The target is an XRE family transcriptional regulator from Staphylococcus, possibly a single domain of it.

Target sequence: MNGINDVKKTLQLLLESDITSYQIEKETRVSRAKIGRLRNGKNKIEDLTLDTAEKLYNYQKELEKDESKD

Starting nanobody, numbered sequentially along the chain: QVQLQESGGGLVQPGGSLRLSCAASGTLSSISLIGWYRQAPGKERELVASITRRGRAQYAESVEGRFTISRDNVKNTLYLQMNSLKPEDTAMYYCRDVYGKSWGQGTQVTVSS

Predicted complex (target, then binder):
Amino acid sequence: MNGINDVKKTLQLLLESDITSYQIEKETRVSRAKIGRLRNGKNKIEDLTLDTAEKLYNYQKELEKDESKD
Amino acid sequence: QVQLQESGGGLVQPGGSLRLSCAASGTLSSISLIGWYRQAPGKERELVASITRRGRAQYAESVEGRFTISRDNVKNTLYLQMNSLKPEDTAMYYCRDVYGKSWGQGTQVTVSS
Repeated sequence: MNGINDVKKTLQLLLESDITSYQIEKETRVSRAKIGRLRNGKNKIEDLTLDTAEKLYNYQKELEKDESKD
Repeated sequence: QVQLQESGGGLVQPGGSLRLSCAASGTLSSISLIGWYRQAPGKERELVASITRRGRAQYAESVEGRFTISRDNVKNTLYLQMNSLKPEDTAMYYCRDVYGKSWGQGTQVTVSS
């Protein structure tokens, strides 16, 4: 219903994860310094550019997808 | 690697309730995001609900307000309380360590009048 809240919630999942900031940078090209500032509360999700938010959102959504399994 | 085993599925009438359980072989608190997926015949598995180590939950729109995910780190068990069940909730339900990509074997939920 509220697409902005969905993006915020999705990014919160990624930021709370054990995935290293280095791995997130590798997969999204969002700098690990920026990830670190988000994780420690120095920066807010709502202050991200749309481009940055989209990259992180798409990565979390890819991690949630069902992958082939036996 | 964490092994997961679902239970609690069954046959229920529309409007009924079920509680699913997912027992983890390791320490559930080591899993940063764990969730329930479901797969109806002929369809792809879809994420139904997930919950972080800190207790932050998310739900698919189709189940929000009806389903509640919870985790009990002492019992190493993930729960899905399903209320107001509808025929379209009929599916095999799986728990999953989302980032670790481990799946359980599934438990069948059938909602039929």

Every structure and binding effect described here is a computational prediction, not a measurement.

Does S32K improve or worsen predicted binding? It worsens it greatly. The binder's Ser32, in CDR1, rests against Ser17 in a target loop, and with lysine there the complex has no reliable pose. The long side chain may not fit, despite the target's oppositely charged Asp18 nearby. The starting nanobody remains the parent sequence.

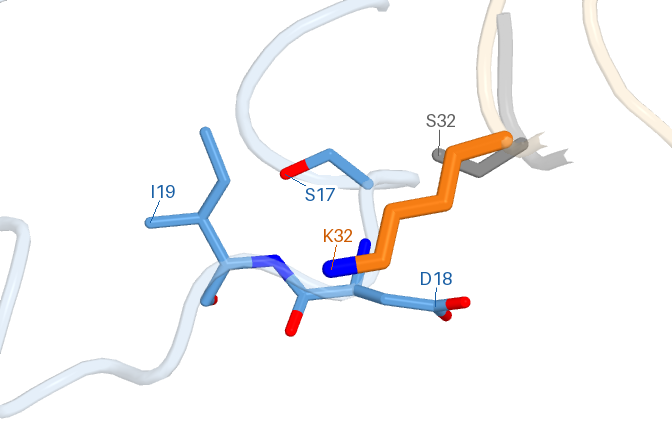
S32K laid onto the parent's pose near target Ser17, Asp18 and Ile19, with the old side chain gray, the new one orange and target residues blue. In every panel, a dashed line is a polar contact in that particular model; the discussion ignores those that don't recur across predictions.

How does S50N+R96M fare against the parent sequence? It fares far worse in the prediction, with no dependable binding arrangement. Ser50 in CDR2 only grazes the target's Leu13, while Arg96 in CDR3 hydrogen-bonds to the backbone of target Glu64 and Lys65. Methionine's side chain cannot make those bonds, a plausible cause, although Asn50 may contribute.

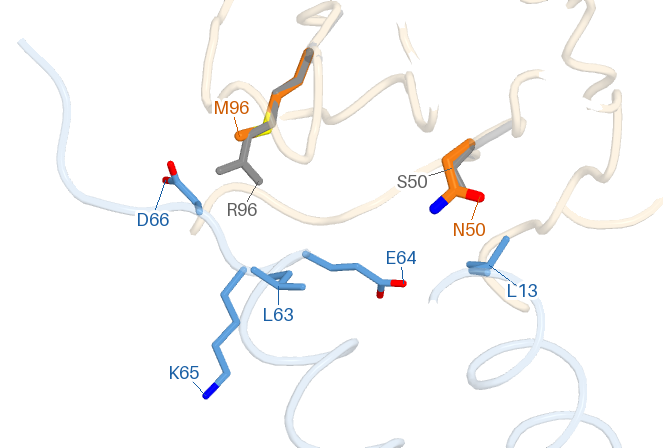
S50N+R96M laid onto the parent's pose, with target Leu13, Glu64 and Lys65.

Is R56K+V98I predicted to outperform the parent sequence? No, they perform alike, and the parent stays. In CDR2, Arg56 hydrogen-bonds to target Gln12 and forms a salt bridge with Glu16, whereas lysine merely brushes Gln12. In CDR3, Ile98 lies against target Glu64 as valine does. The binder's Thr52 loses its bond to Glu16, but Arg96 gains one to the target's Leu63 backbone, perhaps compensating.

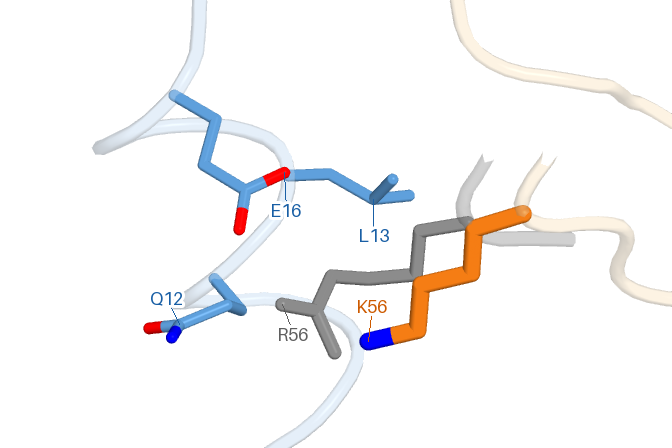
R56K beside target Gln12, Leu13 and Glu16.

Does S32N+V98A disrupt the modelled association with the target? Yes, severely, leaving no trustworthy pose. Asparagine enlarges the binder residue next to target Ser17, and alanine trims the one against target Glu64. Crowding at the first site or lost packing at the second could be responsible.

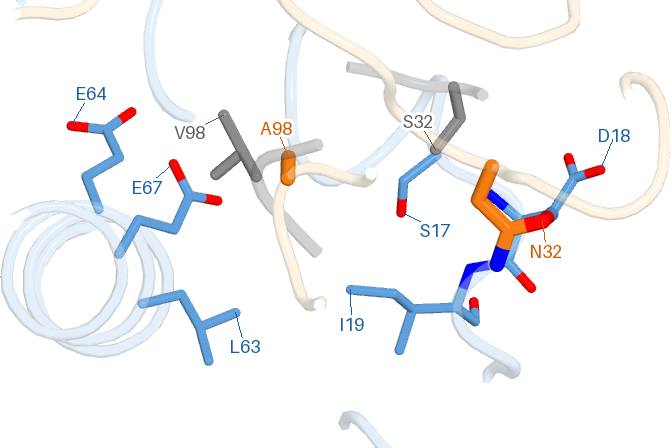
S32N+V98A near target Ser17, Asp18 and Glu64.

Does T52N+R56H lose predicted affinity? No, it gains affinity and becomes the parent sequence. Asn52 keeps threonine's hydrogen bond to target Glu16 and adds contact with Leu13. His56 gives up arginine's salt bridge but hydrogen-bonds to both Gln12 and Glu16, while the binder's Arg54 now pairs with Glu16. These CDR2 side chains seem to suit the polar edge of the target helix as a group.

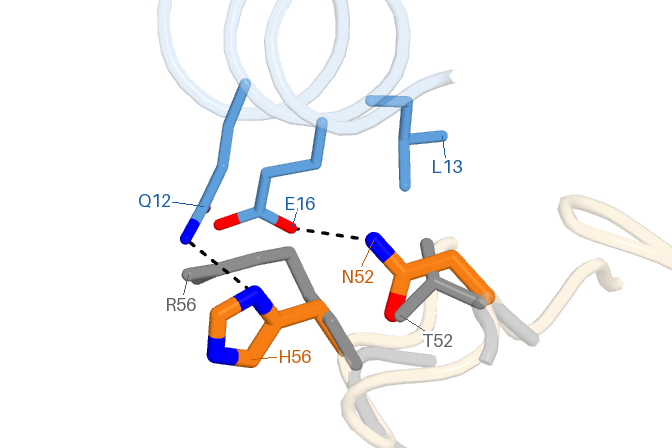
T52N+R56H with target Gln12, Leu13 and Glu16.

Is R54K+Y59F expected to enhance affinity, reduce it or leave it unchanged? It enhances it, and both CDR2 substitutions are carried forward. Lys54 still lies against target Glu16 but lacks arginine's salt bridge, and neither tyrosine nor phenylalanine at 59 touches the target consistently. The binder's Gln58 also loses a hydrogen bond to target Asp6. The contacts do not explain the gain.

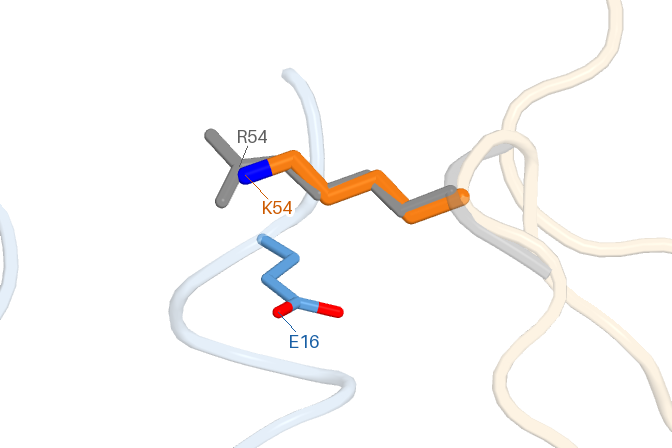
R54K next to target Glu16.

Does H56R make modelled binding better or worse? Neither; it looks neutral, so histidine stays. Arginine replaces a hydrogen bond to target Glu16 with a salt bridge and stretches along Lys9, Gln12 and Leu13. Meanwhile the binder's Leu33 loses contact with Leu13, which may cancel any benefit. Histidine alone is therefore unlikely to explain the earlier gain from T52N+R56H.

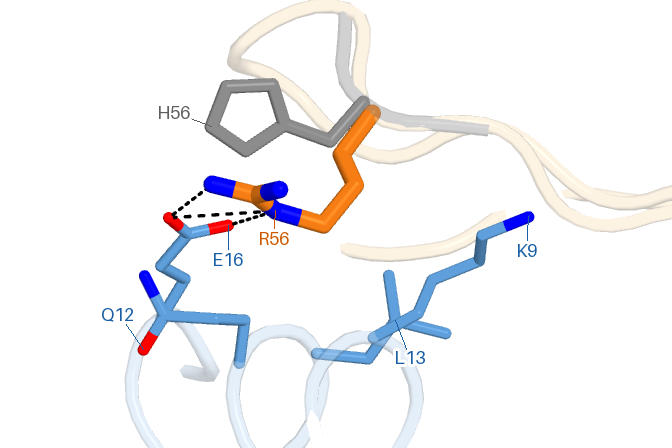
H56R among target Lys9, Gln12, Leu13 and Glu16.

How does L33N+S50D compare with the parent sequence in predicted binding? It does much worse. Leu33 in CDR1 makes hydrophobic contact with target Leu13, but asparagine hardly reaches Leu13 or Ser17. Asp50 replaces a serine that skims Leu13 and puts a negative charge near target Glu64. Lost packing and charge repulsion probably both count against it.

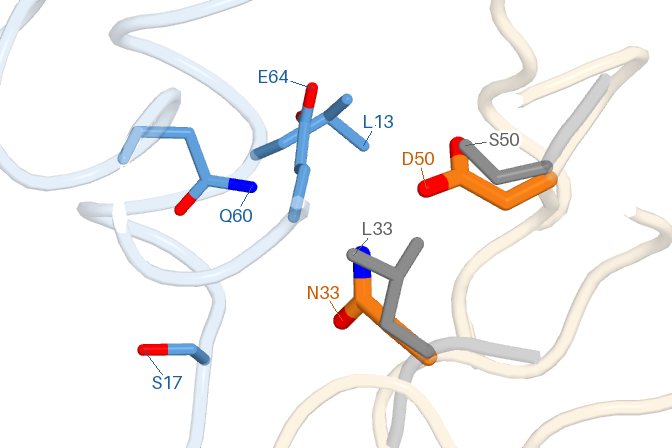
L33N+S50D with target Leu13, Ser17 and Glu64.

Does S50P outperform the parent sequence in the prediction? Yes, and it becomes the new parent. Where serine scarcely meets target Leu13, proline's compact nonpolar ring sits against it, plausibly a better match for an exposed leucine. The binder's Gln58 also shifts away from Leu13, contacting target Lys9 and hydrogen-bonding to the side chain and backbone of Asp6.

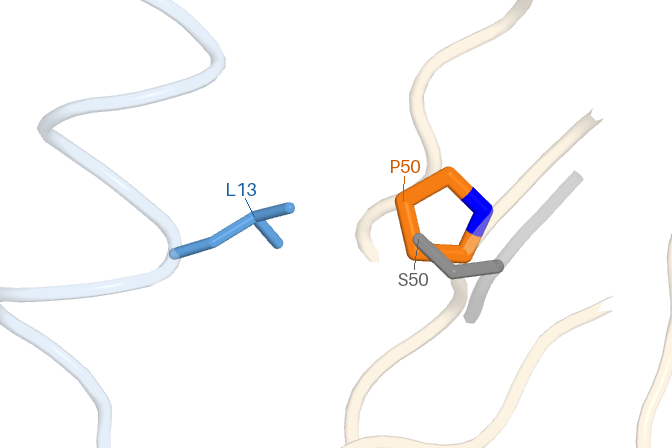
S50P beside target Leu13.

Is P50Q+K101H expected to disrupt association? Yes, badly, and no convincing pose emerges. Glutamine puts a longer, polar side chain where proline meets target Leu13. In CDR3, histidine may be too short to keep Lys101's hydrogen bond to the target's Leu63 backbone. Either could account for the loss.

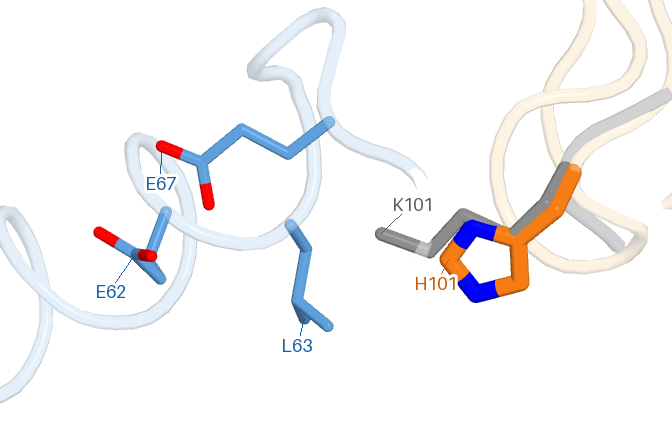
K101H laid onto the parent's pose near target Glu62, Leu63 and Glu67.

Does Y99E lose predicted affinity? Yes, a great deal, and its placement on the target becomes uncertain. Tyr99 in CDR3 nestles among target Ser17, Ile19, Gln60 and Leu63 and hydrogen-bonds to Gln60. Glutamate removes the ring and brings a charge to a partly hydrophobic pocket. This lone substitution points to Tyr99 as an anchor.

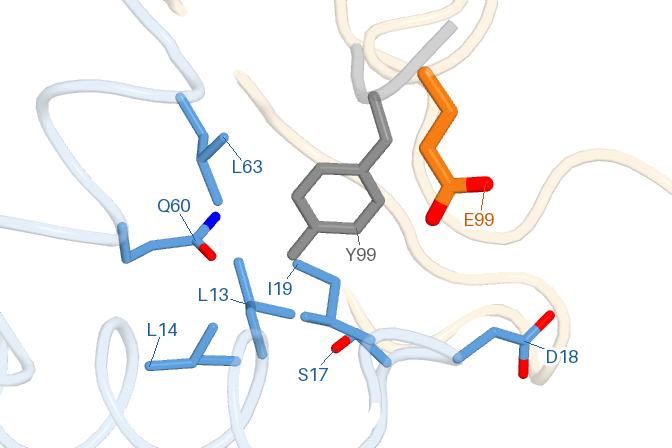
Y99E laid onto the parent's pose among target Ser17, Ile19, Gln60 and Leu63.

Would you class V98R+K101Y as affinity-enhancing, affinity-reducing or neutral? It is predicted to be strongly affinity-reducing, with no settled pose. Arginine could in principle pair with target Glu64, but may be too large for the space valine fills against it. Tyrosine removes the lysine amine that bonds to the target's Leu63 backbone. The two effects cannot be separated.

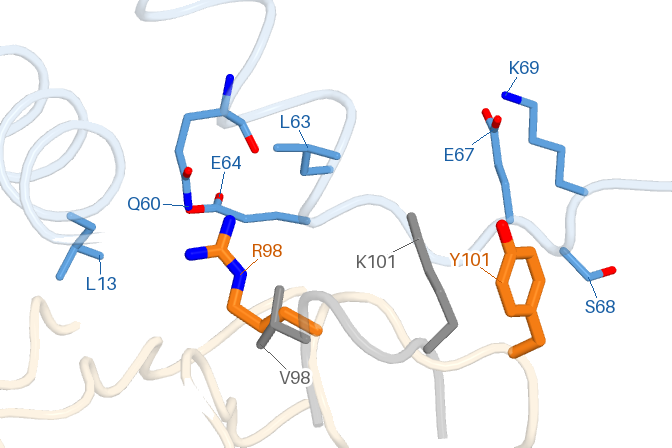
V98R+K101Y laid onto the parent's pose near target Leu63, Glu64 and Glu67.

Does F59Y help or hurt predicted binding? Neither, and the parent keeps phenylalanine. Neither ring makes lasting contact with the target, so the hydroxyl seems to matter little. This reversal suggests that the gain from R54K+Y59F owes more to Lys54, though the parent has since acquired Pro50.

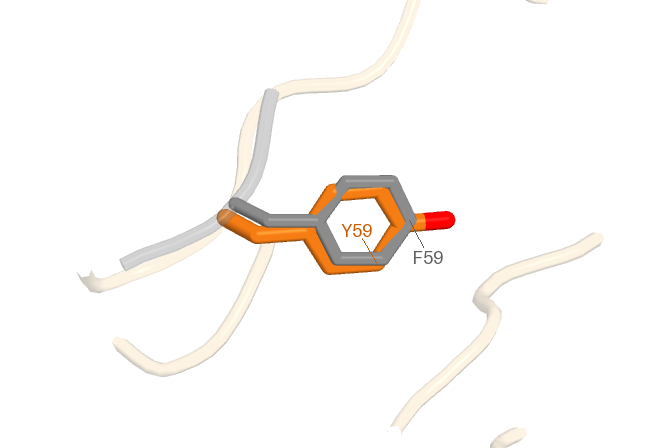
F59Y, with no target residue close enough to be drawn.

How does L33I+R96Y fare beside the parent sequence? It is predicted to fare far worse, and no reliable pose is found. Isoleucine keeps position 33 hydrophobic but branches differently, which could alter the fit against target Leu13. Tyrosine cannot reproduce arginine's set of hydrogen bonds to the backbone of target Glu64 and Lys65, perhaps the larger disturbance.

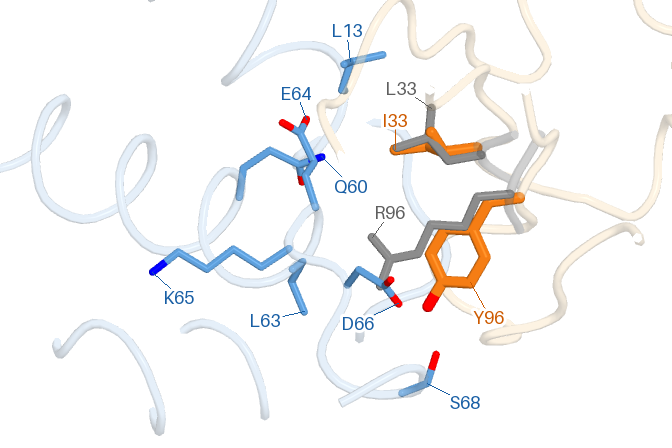
L33I+R96Y with target Leu13, Glu64 and Lys65.

Is K54S+Y99F expected to outperform the parent sequence? No, it falls far short and lacks a dependable pose. Serine probably cannot reach target Glu16 as Lys54 does. Phenylalanine keeps the ring at 99 but drops the hydroxyl, which can hydrogen-bond to target Gln60. That hydroxyl may matter, although the accompanying substitution leaves this open.

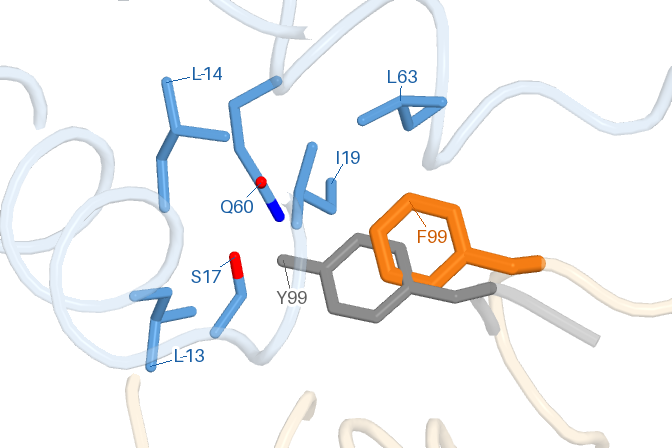
Y99F laid onto the parent's pose among target Ser17, Ile19, Gln60 and Leu63.

Does S32G+Y99D disrupt the computed association? Yes, heavily, with no credible pose left. Ser32 now only grazes target Asp18, so glycine removes little contact, though it may loosen CDR1. Aspartate puts a short acid where tyrosine meets target Ile19 and Leu63. Given the result for Y99E, that could well be enough.

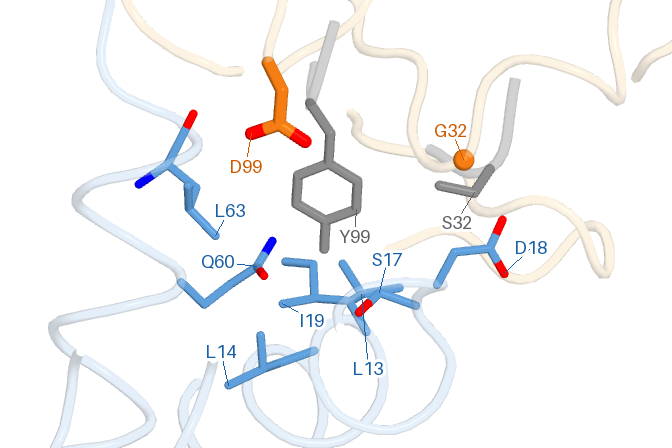
S32G+Y99D laid onto the parent's pose near target Asp18, Ile19, Gln60 and Leu63.

Does H56Y+R96Q give up predicted affinity? Yes, by a wide margin. Tyr56 lies along target Lys9, Gln12 and Leu13 but makes neither of histidine's hydrogen bonds to Gln12 and Glu16. Gln96, shorter than arginine, loses the backbone bonds to target Glu64 and Lys65 and finds no stable contact. The added packing apparently cannot replace these polar links.

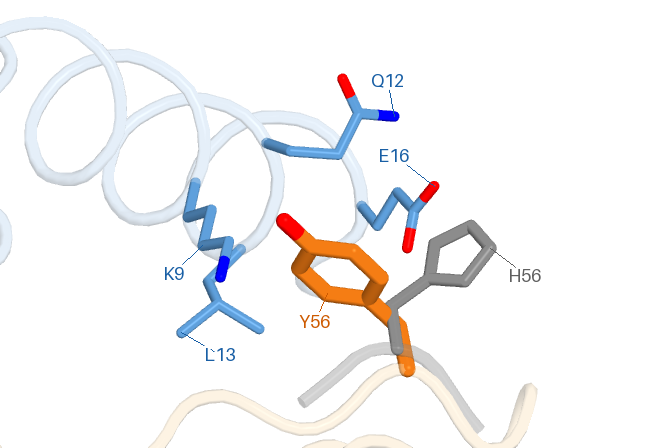
H56Y with target Lys9, Gln12, Leu13 and Glu16.

Is S32N+K54W predicted to raise, lower or preserve affinity? It lowers it sharply. Asn32 gains contact with target Ser17 and a hydrogen bond to the Asp18 backbone, while Trp54 largely loses lysine's contact with Glu16. The binder's Gln58 and its own Glu64 form new bonds to target Lys9. However, the binder's Arg45 loses its salt bridge to Asp66, Asn52 leaves Leu13, and His56 no longer bonds to Glu16. The binder seems to shift, losing more than it gains.

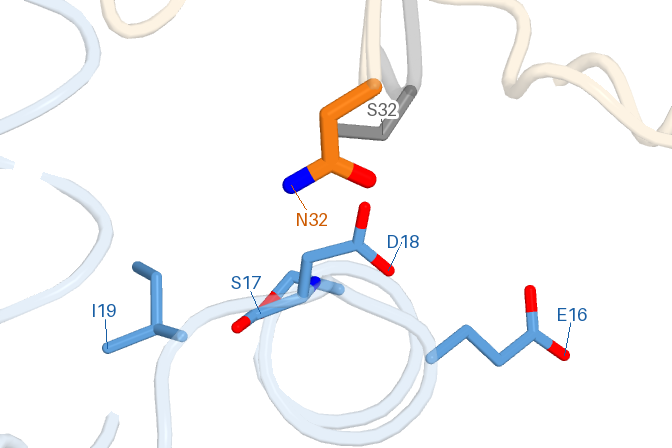
S32N near target Glu16, Ser17, Asp18 and Ile19.

Does H56W improve or worsen modelled binding? It worsens it greatly. Tryptophan rests against target Gln12 and Glu16 but hydrogen-bonds to neither, unlike histidine. The binder's Asn52 also loses its bond to Glu16, and a new salt bridge from Lys54 to that residue does not appear to compensate. The bulky ring probably upsets the polar network.

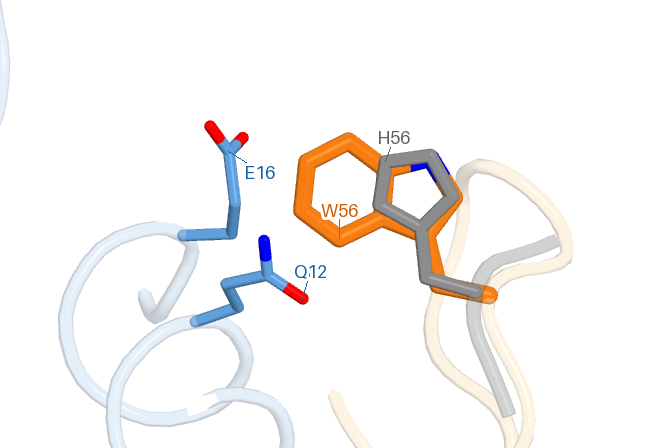
H56W beside target Gln12 and Glu16.

The best design is the parent sequence established by the S50P round, carrying S50P+T52N+R54K+R56H+Y59F. It is predicted to bind far better than the starting nanobody, with a confidently modelled interface.

Final sequence: QVQLQESGGGLVQPGGSLRLSCAASGTLSSISLIGWYRQAPGKERELVAPINRKGHAQFAESVEGRFTISRDNVKNTLYLQMNSLKPEDTAMYYCRDVYGKSWGQGTQVTVSS

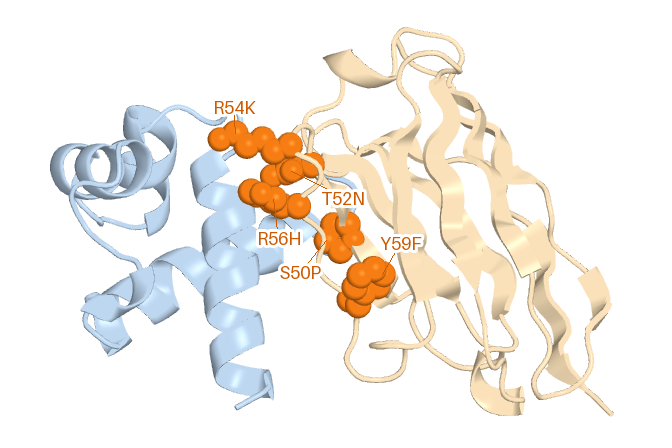
The whole final complex, with the target pale blue, the binder pale orange and the side chains that differ from the start as orange spheres.

The predictions favor compact hydrophobic cover for the target's Leu13, supplied by binder Leu33 and Pro50, with hydrogen-bonding side chains around it. Binder Asn52 bonds to target Glu16, His56 to Gln12 and Glu16, and Gln58 to Asp6 and Thr10. Lys54 lies against Glu16, and Arg53 pairs with target Asp18. Arginine also serves at 56, and position 59 accepts either phenylalanine or tyrosine.

In CDR3, they favor Tyr99 in the pocket formed by target Ser17, Ile19, Gln60 and Leu63, valine or possibly isoleucine at 98, and the long, basic Arg96 and Lys101 reaching the target backbone from Leu63 to Lys65. The framework's Tyr37 and Leu47 meet target Glu64, and Arg45 and Trp103 meet Asp66, though none of these four is varied.

The clearest things to avoid, each shown by a single substitution, are lysine at binder position 32, tryptophan at 56 and an acid at 99. Paired substitutions also argue, less firmly, against replacing Leu33, Arg96 or Lys101, putting serine or tryptophan at 54, or placing an acid or a larger polar side chain at 50.